# Mutating a minibinder against a nucleotidyl transferase domain

The starting design is an 82-residue minibinder that lays helices 1 and 4 against a polymerase nucleotidyl transferase domain-containing protein from Adonisia turfae CCMR0082.

Target sequence: MSTLEYLRQEKRDEILALAEKHGISNVRIFGSVAREKDTPDSDVDFLINLQEGHGLFDWIHFKQDLEELLNLDIDVWPESNLKPYILPGILADAQPL

Starting binder: QQLEEELSASEAEEFVDILQDILVEFLESGKDVTKSELEAAFRKAFSGNPALKDFFNNYTEESTALVNMALRLYKRLKKEAQ

Predicted starting complex, target first:
């Protein structure tokens, strides 16, 4: 089972529950996992939106909660404010959970 | 808990803006960046914002996580620029 399949099939509901807890929506996967080119040492990259009233701690605690849930290295990036020279590369890979 | 209320969505947006400016400066310099150099740049950039300064000084697990993620983004952008 690929990491992408594991996230979508085995852990989807738990990931979305953590996202809801932190006021996070539109959970997408990008990077090597989304391209299915990851190795056992690869981190998992998530692109998200922060809902109104949620901020820096929600973003970071979501990352930390995901690491605890999944036992994987996790990076999380909020989509808002990503600049045009960064965001298009991320969006090219991004796939919905 | 009090800081969590002060670090709203607007502070998260400011953090992301400043983070990206710092990464672009390092990319344009052509300089290899260490984790400690990146952290020092963030601390200097945020020294004028009391909430973000307090975050870096008193929430080391969270601020370290941000620095590590920023370093990984930098390495990705550097590779793509080549």
């Amino acid at each position: 089972m690929s990491t992408l399949e594991y996230l979508r099939q085995e852990k989807r509901d738990e990931i979305l529950a953590l996202a809801e807890k932190h006021g996070i929506s539109n959970v997408r996967i990008f990077g090597s996992v989304a391209r299915e080119k990851d190795t056992p040492d690869s981190d998992v990259d998530f692109l998200i939106n922060l809902q109104e009233g949620h901020g820096l701690f929600d973003w970071i605690h979501f990352k930390q909660d995901l690491e605890e849930l999944l036992n994987l290295d996790i990076d999380v990036w909020p989509e808002s404010n990503l600049k045009p020279y960064i965001l298009p590369g991320i969006l090219a890979d991004a796939q919905p959970l | 808990q009090q800081l969590e209320e002060e670090l709203s969505a607007s502070e998260a947006e400011e953090f992301v803006d400043i983070l990206q400016d710092i990464l672009v400066e390092f990319l344009e310099s052509g300089k290899d960046v260490t984790k400690s150099e990146l952290e020092a740049a963030f601390r200097k950039a945020f020294s004028g914002n009391p909430a973000l300064k307090d975050f870096f000084n008193n929430y080391t697990e969270e601020s370290t996580a941000l620095v590590n993620m920023a370093l990984r983004l930098y390495k990705r952008l550097k590779k793509e620029a080549q």

The two helices meet a hydrophobic surface formed by the target's L56, F57, W59, I60 and W77. Helix 1 continues along the target's loop from N81 to I86, while helix 4 reaches the target's acidic D43 and D75.

All structures here, and every gain, loss or tie, are computed estimates rather than measurements. Each mutant is built on the running best and compared with it. Mutations always refer to the binder.

## Y59F and R76A

With Y59F and R76A, the predicted interaction is essentially undisturbed. In a binder loop, F59 meets the target's F57 as tyrosine did, so the hydroxyl seems dispensable. On helix 4, A76 gives up contact with the target's F30 but also removes a positive charge near its R35, effects that may cancel. Neither mutation is kept.

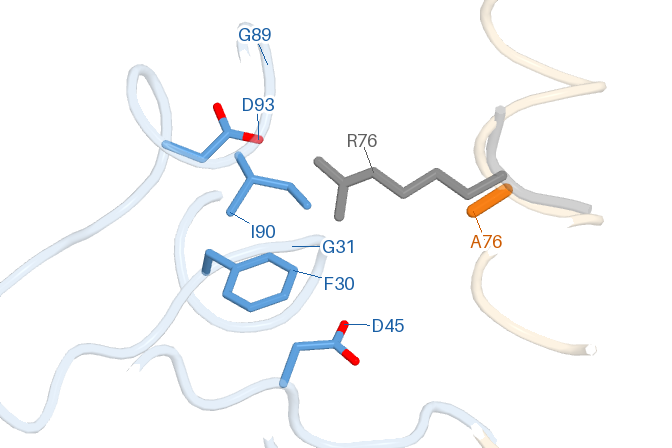
R76A near the target's F30, D45 and D93, with the old side chain gray, the new one orange and target residues blue. Dashes in these pictures mark polar contacts in a single prediction; some don't hold up in repeat predictions, and the text doesn't count them.

## E13I

The E13I form is predicted to perform on a par with the running best. On helix 1, E13 lies against the target's N81 and hydrogen-bonds to it through backbone. Isoleucine lacks that bond but touches both S80 and N81 of the target, apparently an even trade. It is not adopted.

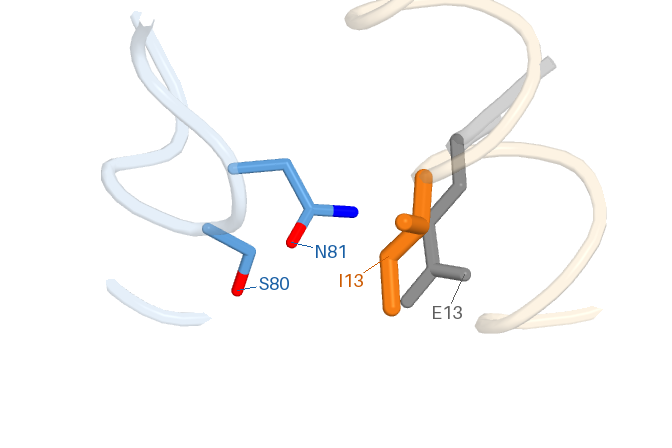
E13I beside the target's S80 and N81.

## R72L

With R72L applied, modelled binding is reduced. R72, on helix 4, forms salt bridges with the target's D43 and D75. Leucine still touches both but offers their carboxylates no polar partner, which probably explains the loss. The binder's D17 also loses its hydrogen bond to the target's N81. Arginine stays.

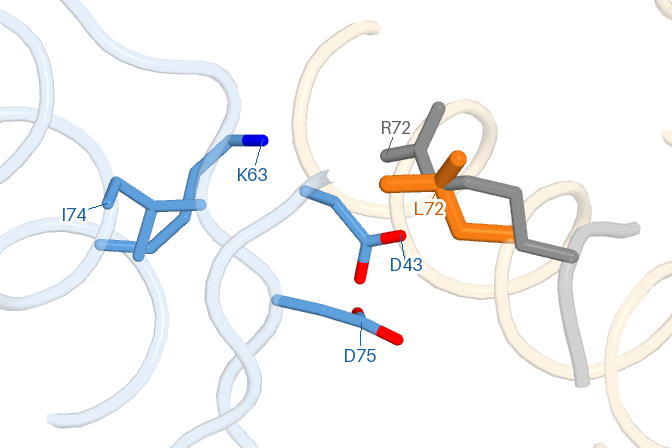
R72L with the target's D43, K63 and D75.

## A70G

A70G is computed to be binding-neutral. This helix 4 position only grazes the target's W77 with either residue, so removing the methyl group changes little at the interface. Alanine is retained.

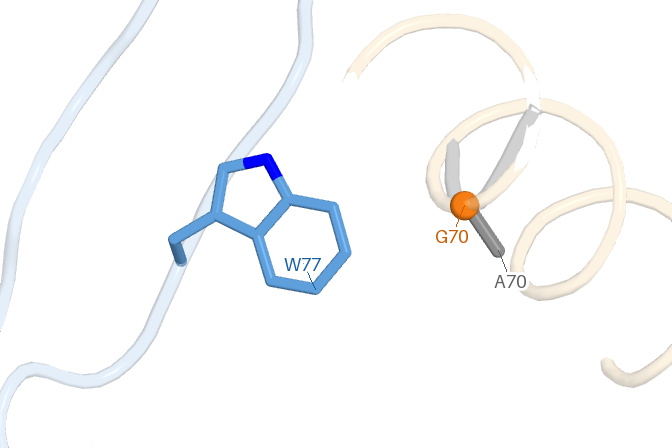
A70G near the target's W77.

## E4R and E13D

E4R and E13D leave the predicted interaction much as it was. In the binder's opening loop, R4 keeps contact with the target's F57 and adds a salt bridge to its D58. D13 stays against the target's N81 but hydrogen-bonds to S80 instead. The new bonds bring no net benefit, and both mutations are dropped.

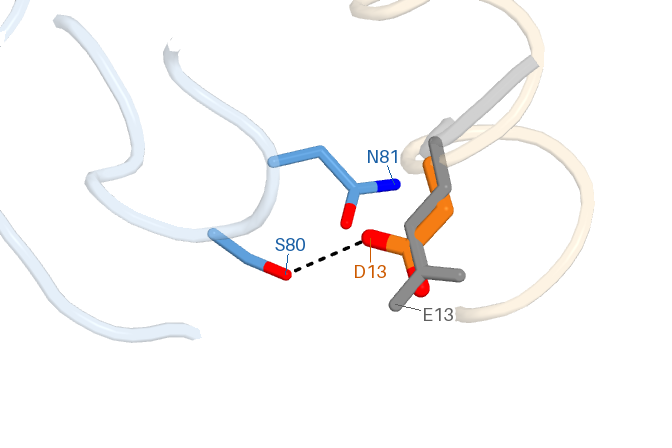
E13D with the target's S80 and N81.

## L19F and L66W

The form carrying L19F and L66W performs worse than the running best in the prediction. F19, on helix 1, meets the target's W77 as leucine did. W66, on helix 4, keeps the target's W59 and I60 and also reaches W77. However, the binder's L7 and A12 lose the target's F57 and G55, respectively, suggesting that the added bulk nudges the binder out of place. Both leucines remain.

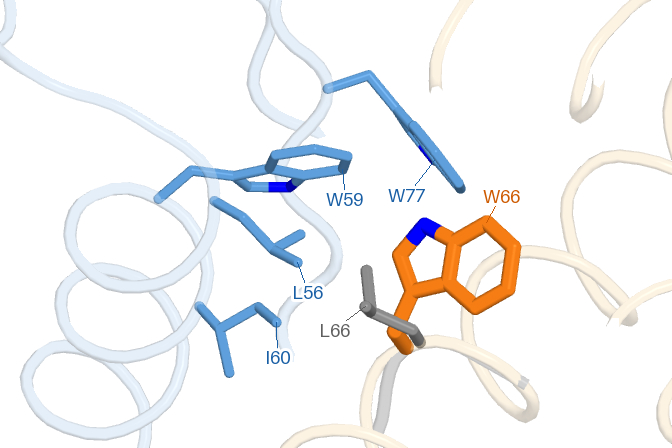
L66W among the target's L56, W59, I60 and W77.

## V24A

With V24A applied, binding is expected to be enhanced. Both residues rest against the target's Y85 from helix 1, but with alanine the binder's Q20 also contacts Y85 and gains a backbone hydrogen bond to it. The smaller side chain plausibly lets helix and target loop settle closer. This mutant becomes the running best.

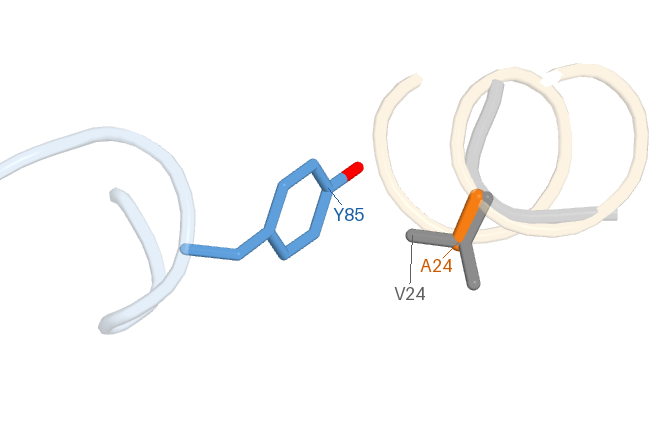
V24A against the target's Y85.

## L66F and R76S

Together, L66F and R76S are a predicted loss for binding. In the running best, L66 nestles among the target's L56, W59 and I60, whereas F66 keeps only W59. Serine gives up the few glancing contacts R76 makes here. A poorly fitting ring at 66 is a plausible cause, though the mutations are not separated. Both are discarded.

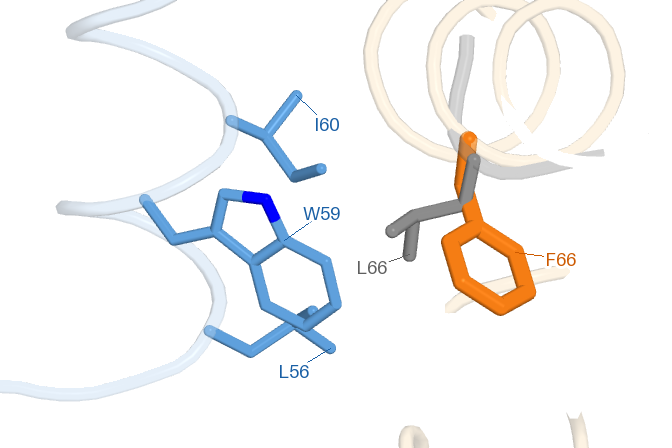
L66F with the target's L56, W59 and I60.

## E13G

Under E13G, the modelled interaction is maintained. Glycine loses the hydrogen bonds that E13 now makes to the target's S80 and N81, and only brushes N81. Those bonds seem to add little, perhaps because water satisfies such polar groups about as well. E13 stays.

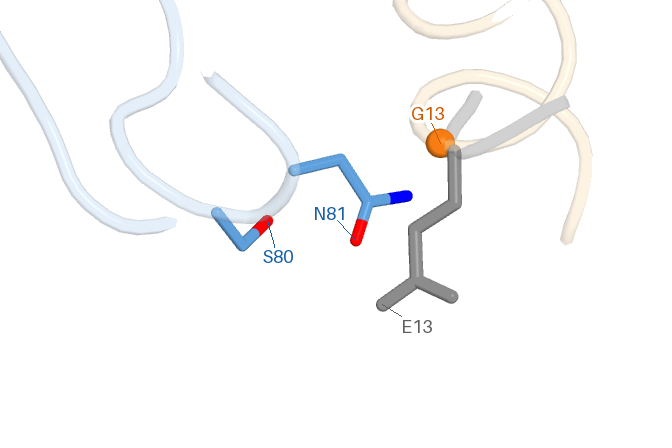
E13G beside the target's S80 and N81.

## M69W

The M69W form is predicted to perform far worse than the running best. From helix 4, M69 fits among the target's W59, K63, D75, V76 and W77. Tryptophan adds a hydrogen bond to D75 but loses V76, while the binder's Q20 and D21 lose their links to the target's Y85 and K83, respectively. The rigid ring probably cannot fit without shifting the binder. Methionine is kept.

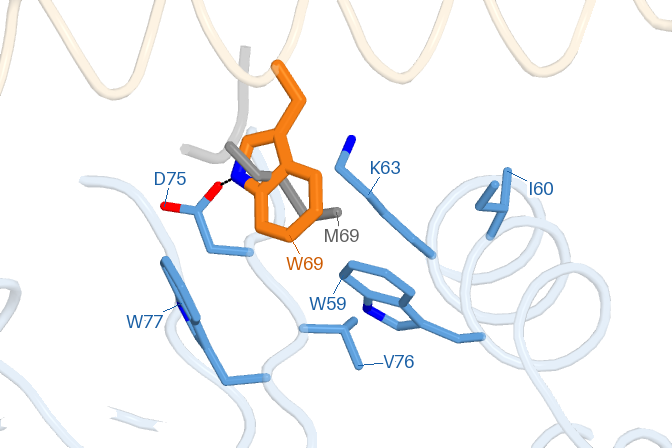
M69W amid the target's W59, K63, D75, V76 and W77.

## D21L

With D21L applied, predicted binding holds steady. On helix 1, D21 forms a salt bridge with the target's K83, while leucine merely skims the target's Y85. The bridge therefore looks optional. The mutation is not carried forward.

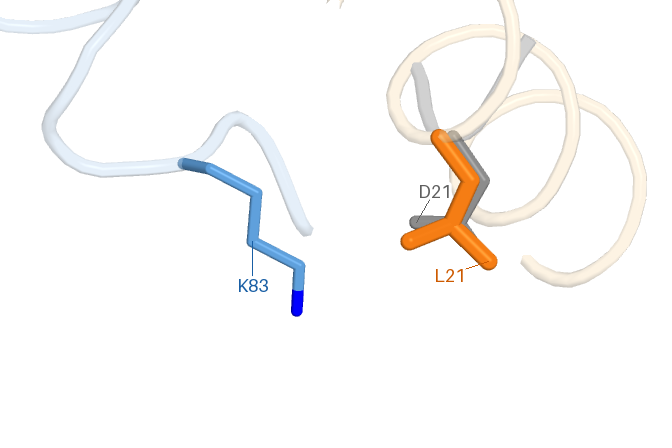
D21L near the target's K83.

## E13I and Y59Q

E13I with Y59Q is a computed loss for binding. I13 touches the target's N81 without glutamate's hydrogen bonds, and Q59 no longer holds the target's F57. Since E13I alone was neutral in the starting design, losing the aromatic ring at binder position 59 is the likelier cause. Neither is kept.

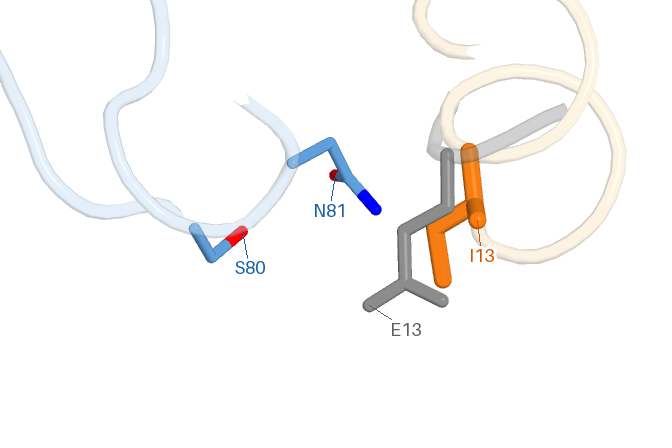
E13I with the target's S80 and N81.

## L3V and R72Y

Due to L3V and R72Y, the predicted interaction is undermined. In the opening loop, V3 preserves leucine's contact with the target's F57. Y72 lies against the target's D43 and D75 but forms no hydrogen bond to replace arginine's salt bridge with D75. This resembles R72L, although a cost from L3V cannot be excluded. The running best stands.

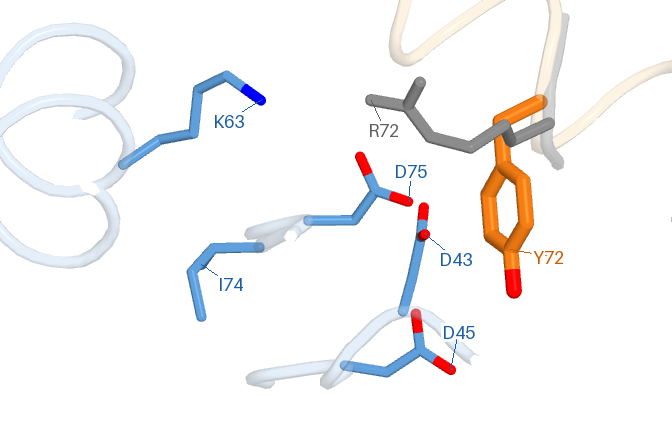
R72Y with the target's D43, K63 and D75.

## M69L

In the model, the M69L form performs far worse than the running best. Leucine keeps the target's W59, K63 and W77 but misses its D75 and V76. As leucine is similarly sized and hydrophobic, the site appears to need methionine's long, flexible, unbranched shape. M69 remains.

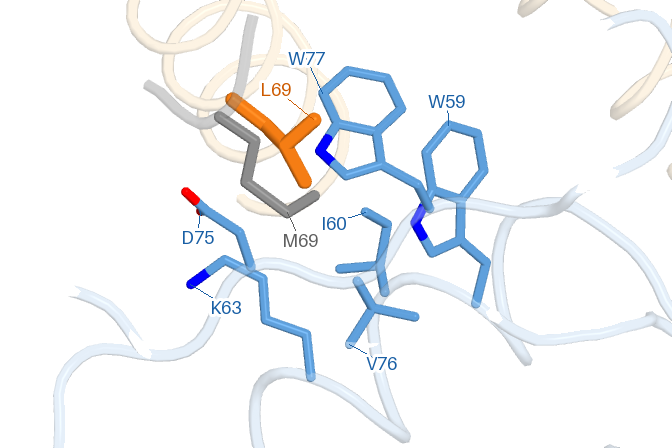
M69L among the target's W59, K63, D75, V76 and W77.

## E62D and L66E

With E62D and L66E applied, predicted binding is sharply reduced. On helix 4, E62 lies along the target's F57, I60 and H61, hydrogen-bonding to H61, and L66 covers the neighboring hydrophobic patch. The mutant cannot be placed reliably on the target, so its contacts are unknown. Burying a charge at 66 would be costly, and the shorter D62 might fall short of H61. Both are rejected.

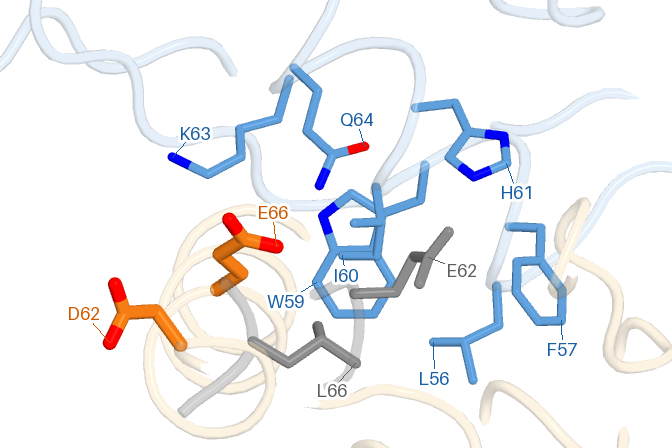
L66E and E62D, laid onto the earlier design's pose, near the target's F57, W59, I60 and H61.

## E6D and R72H

E6D with R72H is a predicted gain for binding. Loop position 6 has no lasting contact with the target before or after. H72 hydrogen-bonds to the target's D43 and D75, and arginine's positive charge no longer sits near the target's K63. A compact, largely neutral donor plausibly suits these mixed charges, though neither mutation is tested alone. Both enter the running best.

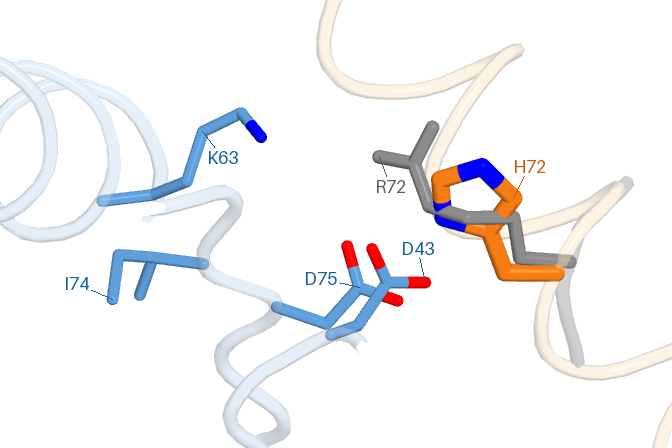
R72H with the target's D43, K63 and D75.

## L27K

Due to L27K, the modelled interaction is weakened. In the running best, L27 on helix 1 leans against the target's Y85, which lysine scarcely reaches. Replacing a hydrophobic neighbor of the ring with a charged one probably accounts for the decline. Leucine stays.

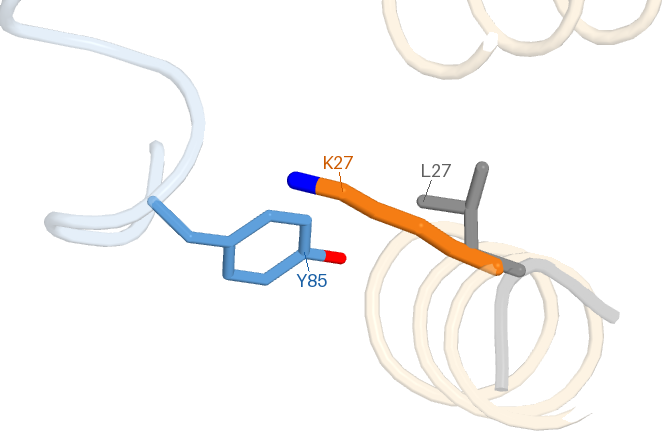
L27K beside the target's Y85.

## Y59A and R76Q

The form with Y59A and R76Q is expected to perform far worse than the running best. A59 still touches the target's F57, but with only a methyl group. R76 now contacts the target's F30 and forms a salt bridge with its D93; glutamine loses both and just grazes its D45. Removing R76 was tolerated earlier alongside F59, which hints that the missing ring matters, but the bridge may count too. Neither is adopted.

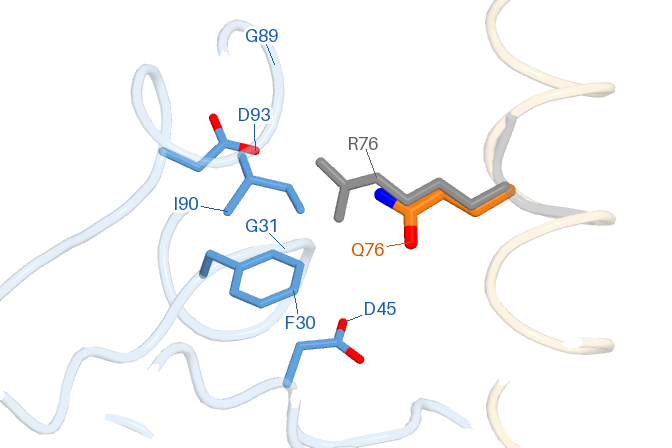
R76Q near the target's F30, D45 and D93.

## F15V

With F15V applied, predicted binding is enhanced. On helix 1, F15 contacts only the target's L56 in the running best, whereas valine meets both L56 and W59, and the binder's V16 gains the target's P78. The smaller residue seems to seat the helix better, even though the binder's L7 and L27 lose the target's L56 and Y85, respectively. F15V is carried forward.

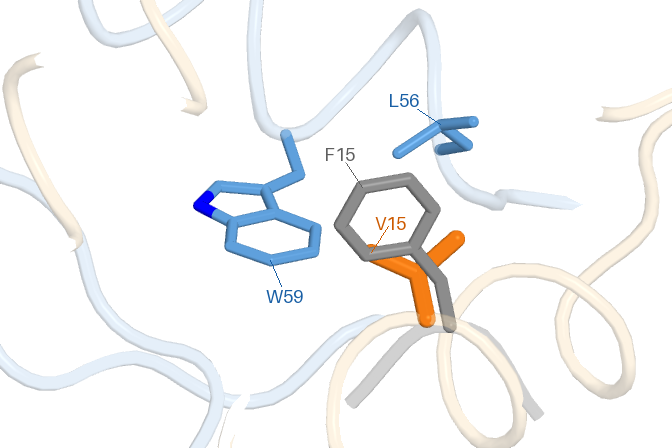
F15V against the target's L56 and W59.

## The resulting design

The best design overall carries E6D, F15V, V24A and R72H. It is predicted to bind far better than the start, with a confidently modelled interface.

Final binder: QQLEEDLSASEAEEVVDILQDILAEFLESGKDVTKSELEAAFRKAFSGNPALKDFFNNYTEESTALVNMALHLYKRLKKEAQ

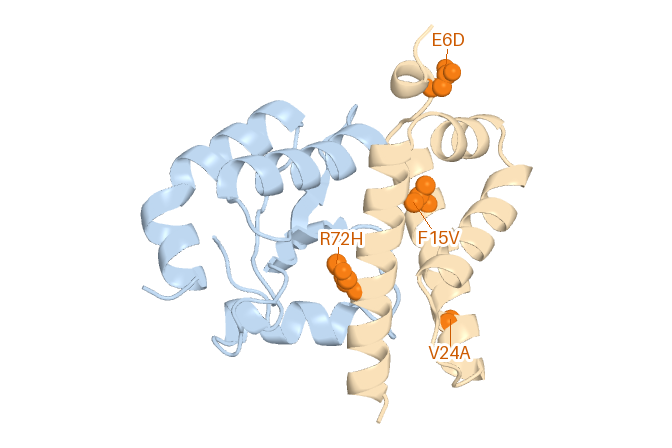
The final complex, with the target pale blue, the binder pale orange and the changed side chains as orange spheres.

## What this target wants from a binder

The predictions favor a closely fitted hydrophobic center. Binder position 69 wants methionine between the target's W59 and W77, as both tryptophan and leucine fare far worse. Leucine is preferred at binder position 66, against the target's W59 and I60; every mutant placing a ring or a charge there loses, though each has a second mutation. An aromatic residue at binder position 59 appears to suit the target's F57.

On helix 1, the predictions favor small hydrophobic side chains: valine at 15, facing the target's L56 and W59, and alanine at 24, facing its Y85. Lysine at 27 is best avoided. The binder's Q20 and E62 keep their hydrogen bonds to the target's loop and H61 from start to finish, although neither is tested alone.

Binder position 72 appears to need a side chain that bonds to the target's D43 and D75, with histidine in the best design and leucine or tyrosine only in weaker ones. Binder positions 13, 21 and 70 tolerate the changes tried. Overall, the predictions favor good shape at the center and satisfied acids beside it over extra bulk or additional peripheral salt bridges.